The binder covered a surface of a DUF4158 domain-containing protein from Streptosporangiales, made up of several helices and an extended loop at the end of the chain. Hydrophobic side chains lay there among arginines and lysines. The binder, an 80-residue miniprotein, faced them with two helices and four strands.

Target sequence: MRTRWRCGRLGFALLLKYYTRHGRFPRGRAEFADEVVDYVARQVKVPASELGLYDWTGRTNEYHRAQIRDHLGFRVCGVVDAE

Starting binder: MSESLLIRLARVFYRAVKKTDSDDEIIDTLNRFLEENSDKEYYLLVLVDRKNNPMLYIFDGDEPVASILIVDGKIFYSIL

The predicted pose of the binder on its target:
């Protein structure tokens, strides 16, 4: 298996943003413009260059996809009225 | 992250998104709150769902630990 390191937060963030917008997971890195990667990398404080270590077909990717599906399957812990 | 801290953060997030469309300003506001109210460093991702409802994801290290979604003036939160 490929690496389990520090590119994970950036990879996850990209998967999440893609999935919430498109309703499906991306096929790989090619579906992201460099500008989108740079923006997300800045937000989550991971150097954009670390995305090269993220294996889009590996076990970490499969885990992230499963997490995202579980999160967005309406796992609401509570509701607060904001006004 | 405790549920009480998450609820408090969620209210700050709601007020921030009403004041500005700038993700940078929203994140700065949330980071200031977390610095004053927690000893632990969290990372934040601001995004929208398919209906453009504001959403926040909170990370402890590389793991997502909580999320917030704002729909029609109600704040929905999850511990992940």
């Amino acid at each position: 298996m490929r690496t389990r390191w520090r590119c994970g937060r950036l990879g996850f963030a990209l998967l999440l943003k893609y999935y919430t917008r498109h309703g499906r997971f991306p096929r790989g890195r090619a579906e992201f413009a460099d500008e989108v990667v740079d923006y997300v990398a800045r937000q989550v404080k991971v150097p954009a260059s670390e995305l090269g270590l993220y294996d889009w077909t590996g076990r970490t990717n499969e885990y992230h996809r499963a997490q995202i599906r579980d999160h967005l399957g309406f796992r609401v812990c509570g509701v607060v009225d904001a006004e | 992250m405790s549920e009480s801290l998450l609820i408090r953060l969620a209210r700050v997030f709601y007020r921030a998104v009403k004041k500005t469309d700038s993700d940078d300003e929203i994140i700065d506001t949330l980071n200031r709150f977390l610095e004053e109210n927690s000893d632990k460093e969290y990372y934040l991702l601001v995004l929208v769902d398919r209906k453009n409802n504001p959403m926040l994801y909170i990370f402890d290290g590389d793991e997502p630990v909580a999320s917030i979604l704002i729909v029609d003036g109600k704040i929905f939160y999850s511990i992940l």

Nothing was tested at the bench, so all structures and effects on binding are a model's predictions. Each mutant was built on the best design so far and compared with it.

## Mutant 1: positions 55 and 80

M55→L + L80→F was flagged as a predicted gain in affinity. On binder strand 2, methionine had grazed target L72, and leucine grazed T20 instead. At the binder's C-terminus, phenylalanine lay against target H71, as leucine had. An aromatic ring may suit that histidine better, though neither replacement was tried alone. Both were carried forward.

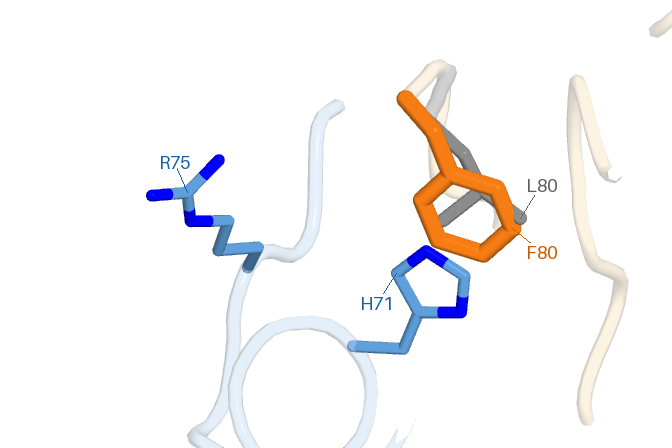
L80→F beside target H71 and R75, with the old side chain gray, the new one orange and target residues blue. Here and below, any dashes link polar atoms that lie close in one sampled model; the discussion ignores those that don't recur across predictions.

## Mutant 2: position 43

For Y43→H, the computed call was worse binding. On binder strand 1, the smaller ring touched target R9 and K45 just as tyrosine had, so the contacts gave no clear explanation. Tyrosine stayed.

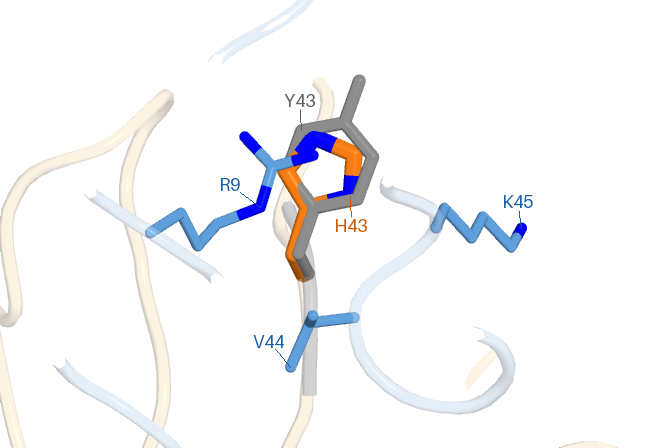
Y43→H with target R9, V44 and K45.

## Mutant 3: position 78

When the binder took on S78→D, the predicted result was improved binding. Serine, on strand 4, had hydrogen-bonded to the backbone of target R75. Aspartate formed a salt bridge with that arginine and touched target C77, while binder I79 gained a hydrogen bond to the R75 backbone. The added charge pair probably accounted for the gain, and D78 was kept.

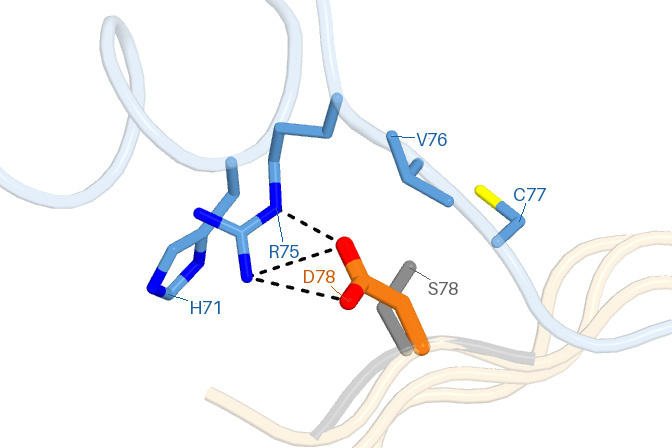
S78→D with target H71, R75, V76 and C77.

## Mutant 4: positions 31 and 80

Once N31→T + F80→E was introduced, the modelled interaction weakened sharply. On binder helix 2, threonine gave up asparagine's faint contact with target K45. The terminal glutamate left target H71 for F74, and binder V48 lost its backbone hydrogen bond to target T20. Trading a ring for a charge was a plausible cause, but the replacements were not separated. Both were dropped.

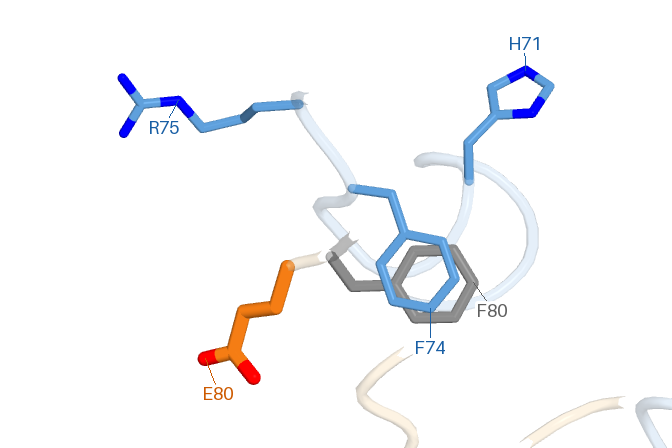
F80→E with target H71, F74 and R75.

## Mutant 5: position 74

K74→R was flagged as leaving predicted affinity about the same. Lysine, on binder strand 4, had no lasting target contact, and arginine only brushed target V79. Exchanging positive side chains at this fringe apparently mattered little, and lysine remained.

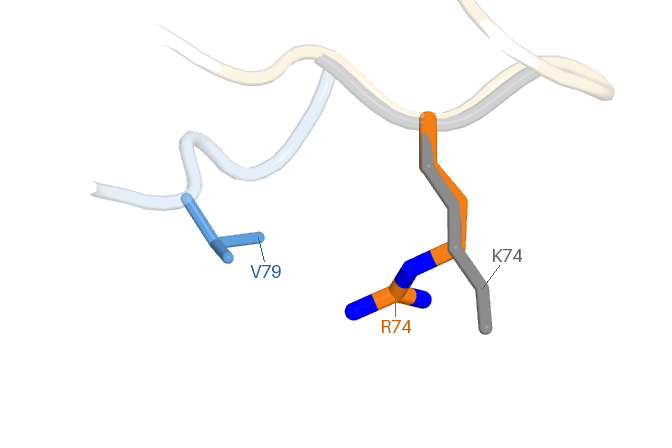
K74→R with target V79.

## Mutant 6: positions 44 and 45

For L44→F + L45→M, the computed call was no real difference. Both lay on binder strand 1, where residue 44 only skimmed target Q43 and V44 before and after. Methionine kept leucine's contacts with target A13 and V44, exchanging Q43 for K17 and V40. It seemed an adequate hydrophobic substitute, but the pair was not adopted.

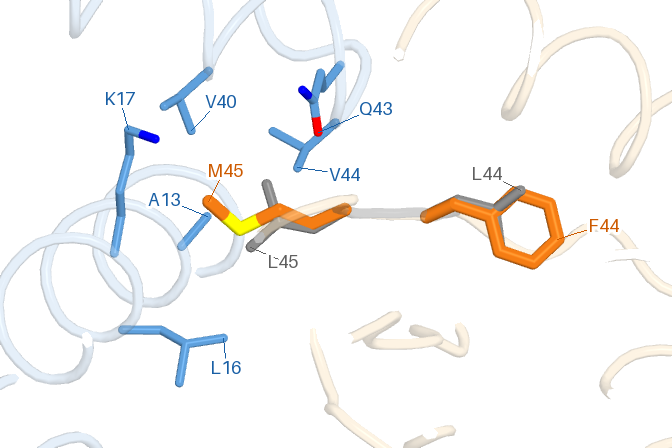
L44→F + L45→M with target A13, L16, K17, V40, Q43 and V44.

## Mutant 7: positions 31 and 43

With N31→Y + Y43→H, the binder was predicted to bind better. Asparagine had hardly reached target K45, whereas tyrosine rested against it and hydrogen-bonded to the backbone of target Q43. Binder H43 kept the old contacts with target R9 and K45. Because Y43→H alone had fared worse on an earlier background, Y31 was the likelier source of the gain. Both entered the best design so far.

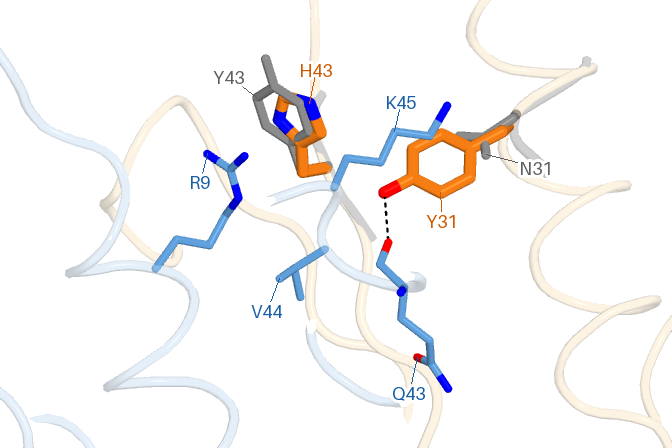
N31→Y + Y43→H with target R9, Q43, V44 and K45.

## Mutant 8: position 61

Once G61→K was introduced, the modelled interaction persisted essentially unaltered. This binder loop residue hydrogen-bonded to target R9 through its backbone, which lysine could do as well as glycine. The new side chain found no partner, and glycine was retained.

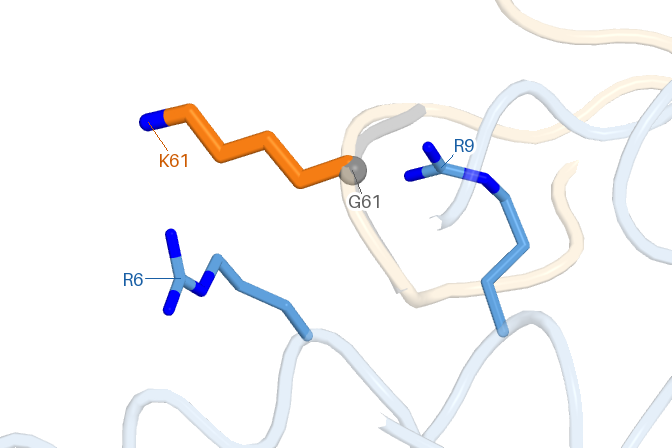
G61→K with target R6 and R9.

## Mutant 9: positions 50 and 75

R50→K + I75→V was flagged as about neutral for predicted affinity. In a binder loop, lysine lost arginine's hydrogen bond to the backbone of target T20, but still touched T20 and added Y19. On strand 4, valine preserved isoleucine's backbone pairing with target V80 and its contacts with V80 and A82. These conservative replacements were not kept.

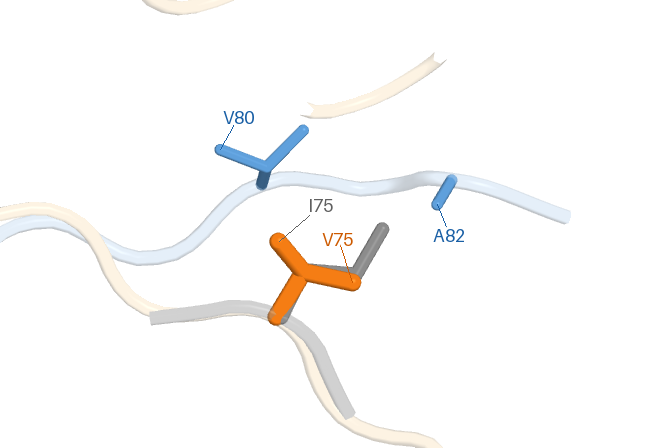
I75→V with target V80 and A82.

## Mutant 10: positions 11 and 44

For R11→K + L44→M, the computed call was little difference. On binder helix 1, lysine stayed against target V80 but lacked arginine's hydrogen bond to the D81 backbone, suggesting that this bond was dispensable. Methionine, like leucine, scarcely met target Q43 and V44. Neither was carried forward.

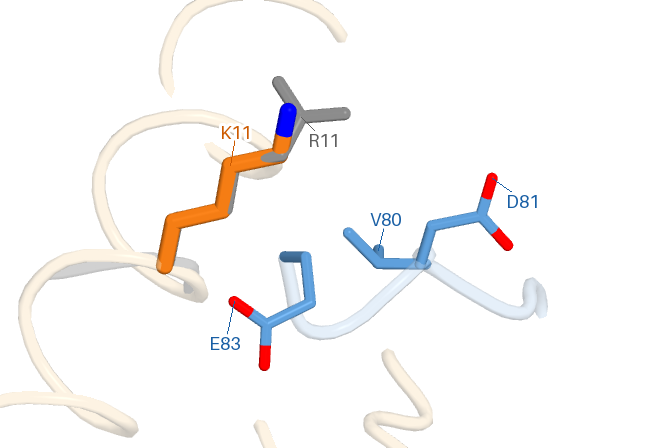
R11→K with target V80, D81 and E83.

## Mutant 11: position 31

When the binder took on Y31→Q, the predicted result was a loss of binding. Glutamine held neither the hydrogen bond to the target Q43 backbone nor the contact with K45, and binder H43 lost touch with K45 too. A flexible amide apparently could not stand in for the rigid phenol, so tyrosine stayed.

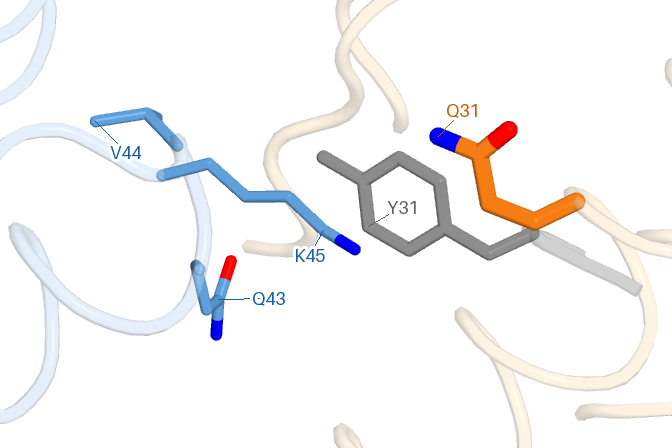
Y31→Q with target Q43, V44 and K45.

## Mutant 12: positions 43 and 62

Once H43→W + D62→E was introduced, the modelled interaction became much weaker. Tryptophan kept target R9 but lost K45. In the binder loop, aspartate had nestled against target R6, G8 and R9 and hydrogen-bonded to the R9 backbone. The longer glutamate gave all this up to touch W5 and bond to its backbone. Either enlargement could have spoiled the fit, and both were discarded.

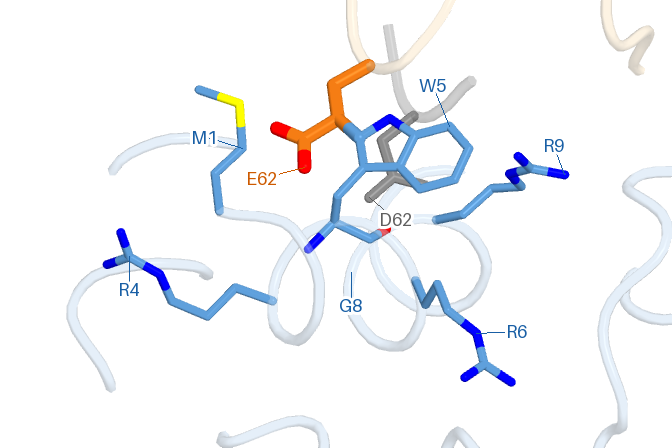
D62→E with target M1, R4, W5, R6, G8 and R9.

## Mutant 13: position 31

Y31→W was flagged as a predicted loss of affinity. Tryptophan still lay against target K45 but made no hydrogen bond to the Q43 backbone. An aromatic ring alone thus seemed insufficient, which pointed to a role for the tyrosine hydroxyl. Y31 remained.

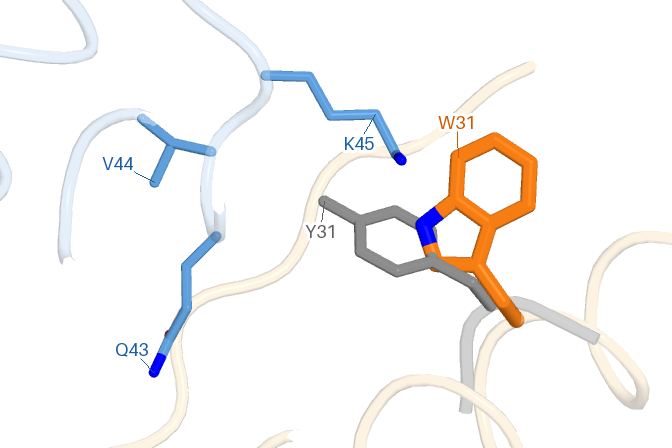
Y31→W with target Q43, V44 and K45.

## Mutant 14: position 77

For Y77→W, the computed call was no appreciable difference. On binder strand 4, tryptophan maintained the backbone pairing with target G78 but lost tyrosine's contact with V80. Binder I7 and R11 also left V80, while R11 and G73 gained hydrogen bonds to the target A82 backbone. These shifts may have balanced out, and tyrosine was retained.

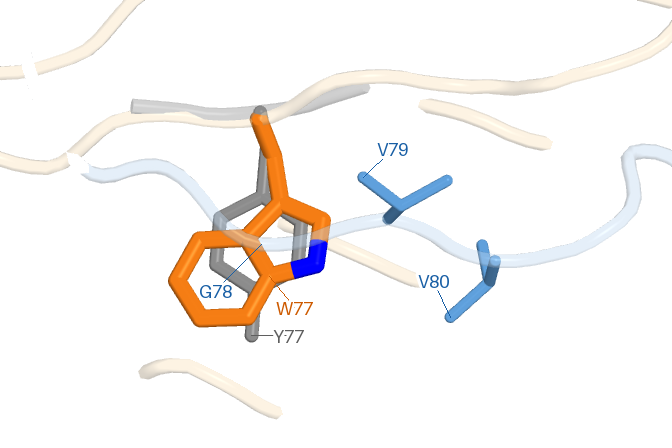
Y77→W with target G78, V79 and V80.

## Mutant 15: positions 31 and 43

With Y31→E + H43→D, the binder was predicted to bind far worse. Both acids formed salt bridges, E31 with target K45 and D43 with target R9. However, the hydrogen bond to the target Q43 backbone and both ring contacts with K45 disappeared. Charge pairs, which must compete with water, apparently could not repay those losses. The pair was rejected.

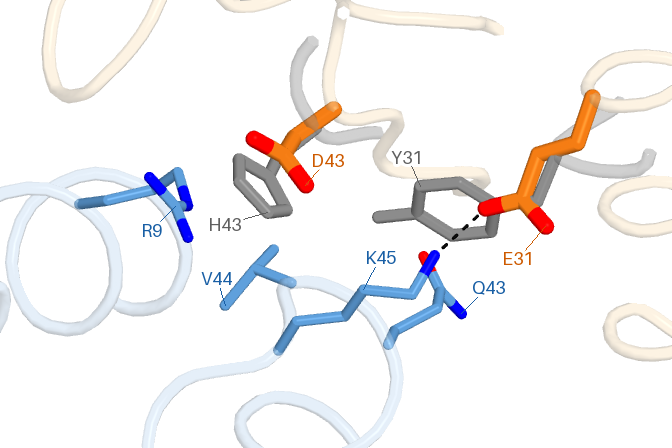
Y31→E + H43→D with target R9, Q43, V44 and K45.

## Mutant 16: positions 14 and 57

Once Y14→K + Y57→Q was introduced, the modelled interaction weakened greatly. On binder helix 1, tyrosine had rested on target A82, whereas lysine only grazed D81. On strand 2, glutamine still touched target F12 and L16 but lost tyrosine's contact and hydrogen bond with H71. Flexible polar chains probably covered these largely nonpolar sites poorly, though each one's share was unknown. Both tyrosines stayed.

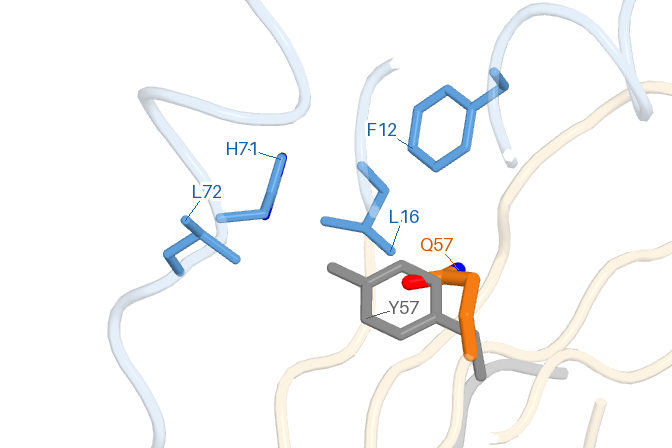
Y57→Q with target F12, L16, H71 and L72.

## Mutant 17: positions 63 and 80

E63→V + F80→Y was flagged as a predicted drop in affinity. On binder strand 3, valine could not supply glutamate's hydrogen bond to target Q67. The terminal tyrosine kept target H71 but lost R75, which phenylalanine had also touched in the best design so far. Either loss might have been responsible, and neither replacement was kept.

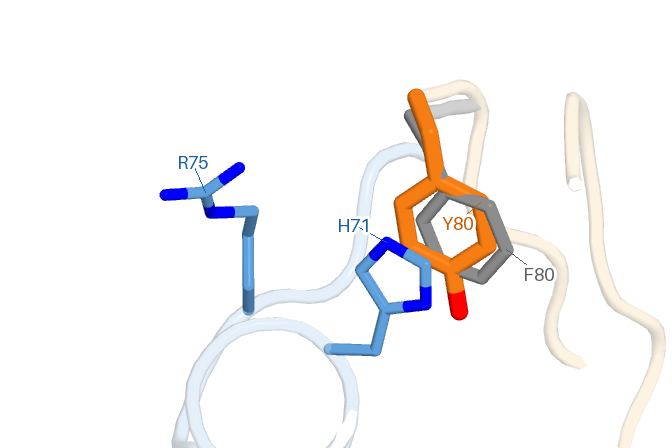
F80→Y with target H71 and R75.

## Mutant 18: position 44

For L44→N, the computed call was much the same binding. Asparagine, like leucine, had only marginal contact with target Q43 and V44. That even a polar residue was tolerated suggested this binder side chain did little at the interface. Leucine remained.

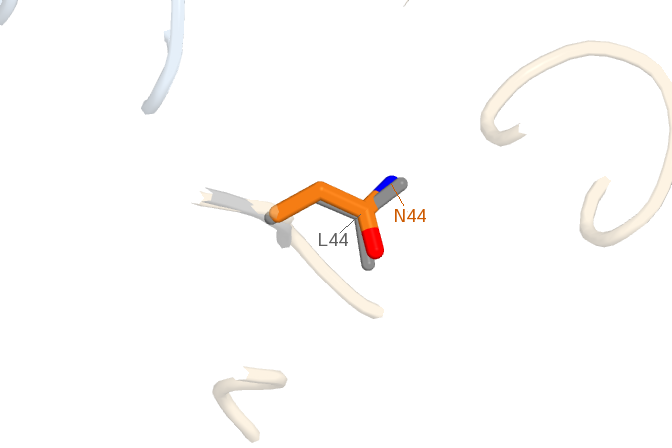
L44→N, with no target residue near enough to be drawn.

## Mutant 19: positions 44 and 45

When the binder took on L44→I + L45→N, the predicted result was weaker binding. Isoleucine stayed as peripheral as leucine had been. Binder N45 hydrogen-bonded to target Q43 and still touched V44, but no longer reached A13. Since binder position 44 had tolerated varied side chains, the likelier cause was a polar amide in the hydrophobic site at 45. Both were dropped.

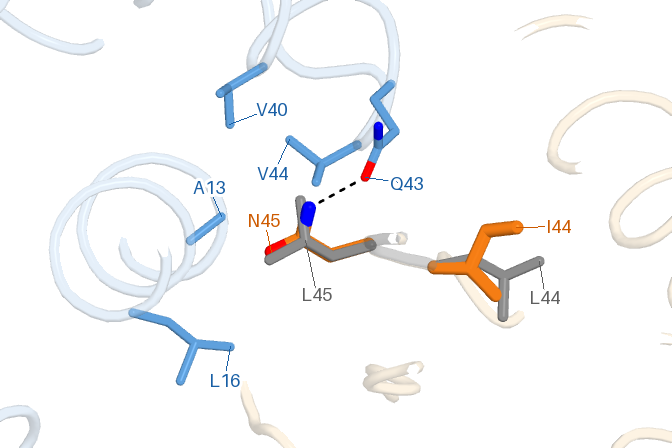
L44→I + L45→N with target A13, L16, V40, Q43 and V44.

## What the target wanted

The best design overall was mutant 7, carrying N31→Y + Y43→H + M55→L + S78→D + L80→F. It was predicted to bind far better than the starting binder, with a confidently modelled interface.

Final binder: MSESLLIRLARVFYRAVKKTDSDDEIIDTLYRFLEENSDKEYHLLVLVDRKNNPLLYIFDGDEPVASILIVDGKIFYDIF

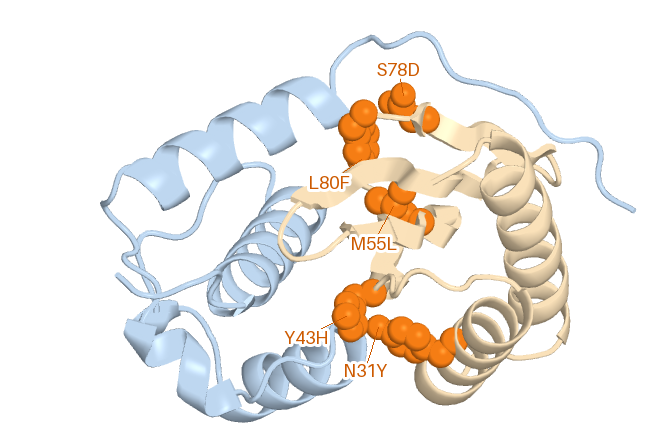
The final complex, with the target pale blue, the binder pale orange and side chains that differ from the start as orange spheres.

The predictions favored hydrophobic cover for the target's helices. Binder L45, L47, Y57 and F59 spread over target F12, A13, L16 and V44, although L47 and F59 were never varied. Along the target's terminal loop, binder I75, Y77 and I79 made backbone hydrogen bonds, and modest side-chain changes at 75 and 77 were tolerated.

The clearest predicted preferences were for tyrosine at binder position 31, with its ring against target K45 and a hydrogen bond to the Q43 backbone, and for aspartate at 78, paired with target R75. Evidence from double replacements also favored keeping binder Y14, L45, Y57, D62, E63 and F80. Position 43 carried a ring between target R9 and K45, but histidine was never shown to beat tyrosine. Binder positions 44, 61 and 74 made little difference with the residues tried.

The predictions argued against trading the contacting rings for acids or flexible polar chains, putting an amide at binder position 45, or enlarging 43 and 62 together. Despite the target's many positive charges, a new salt bridge was favored where it replaced a small serine, and disfavored where it came at the cost of ring contacts.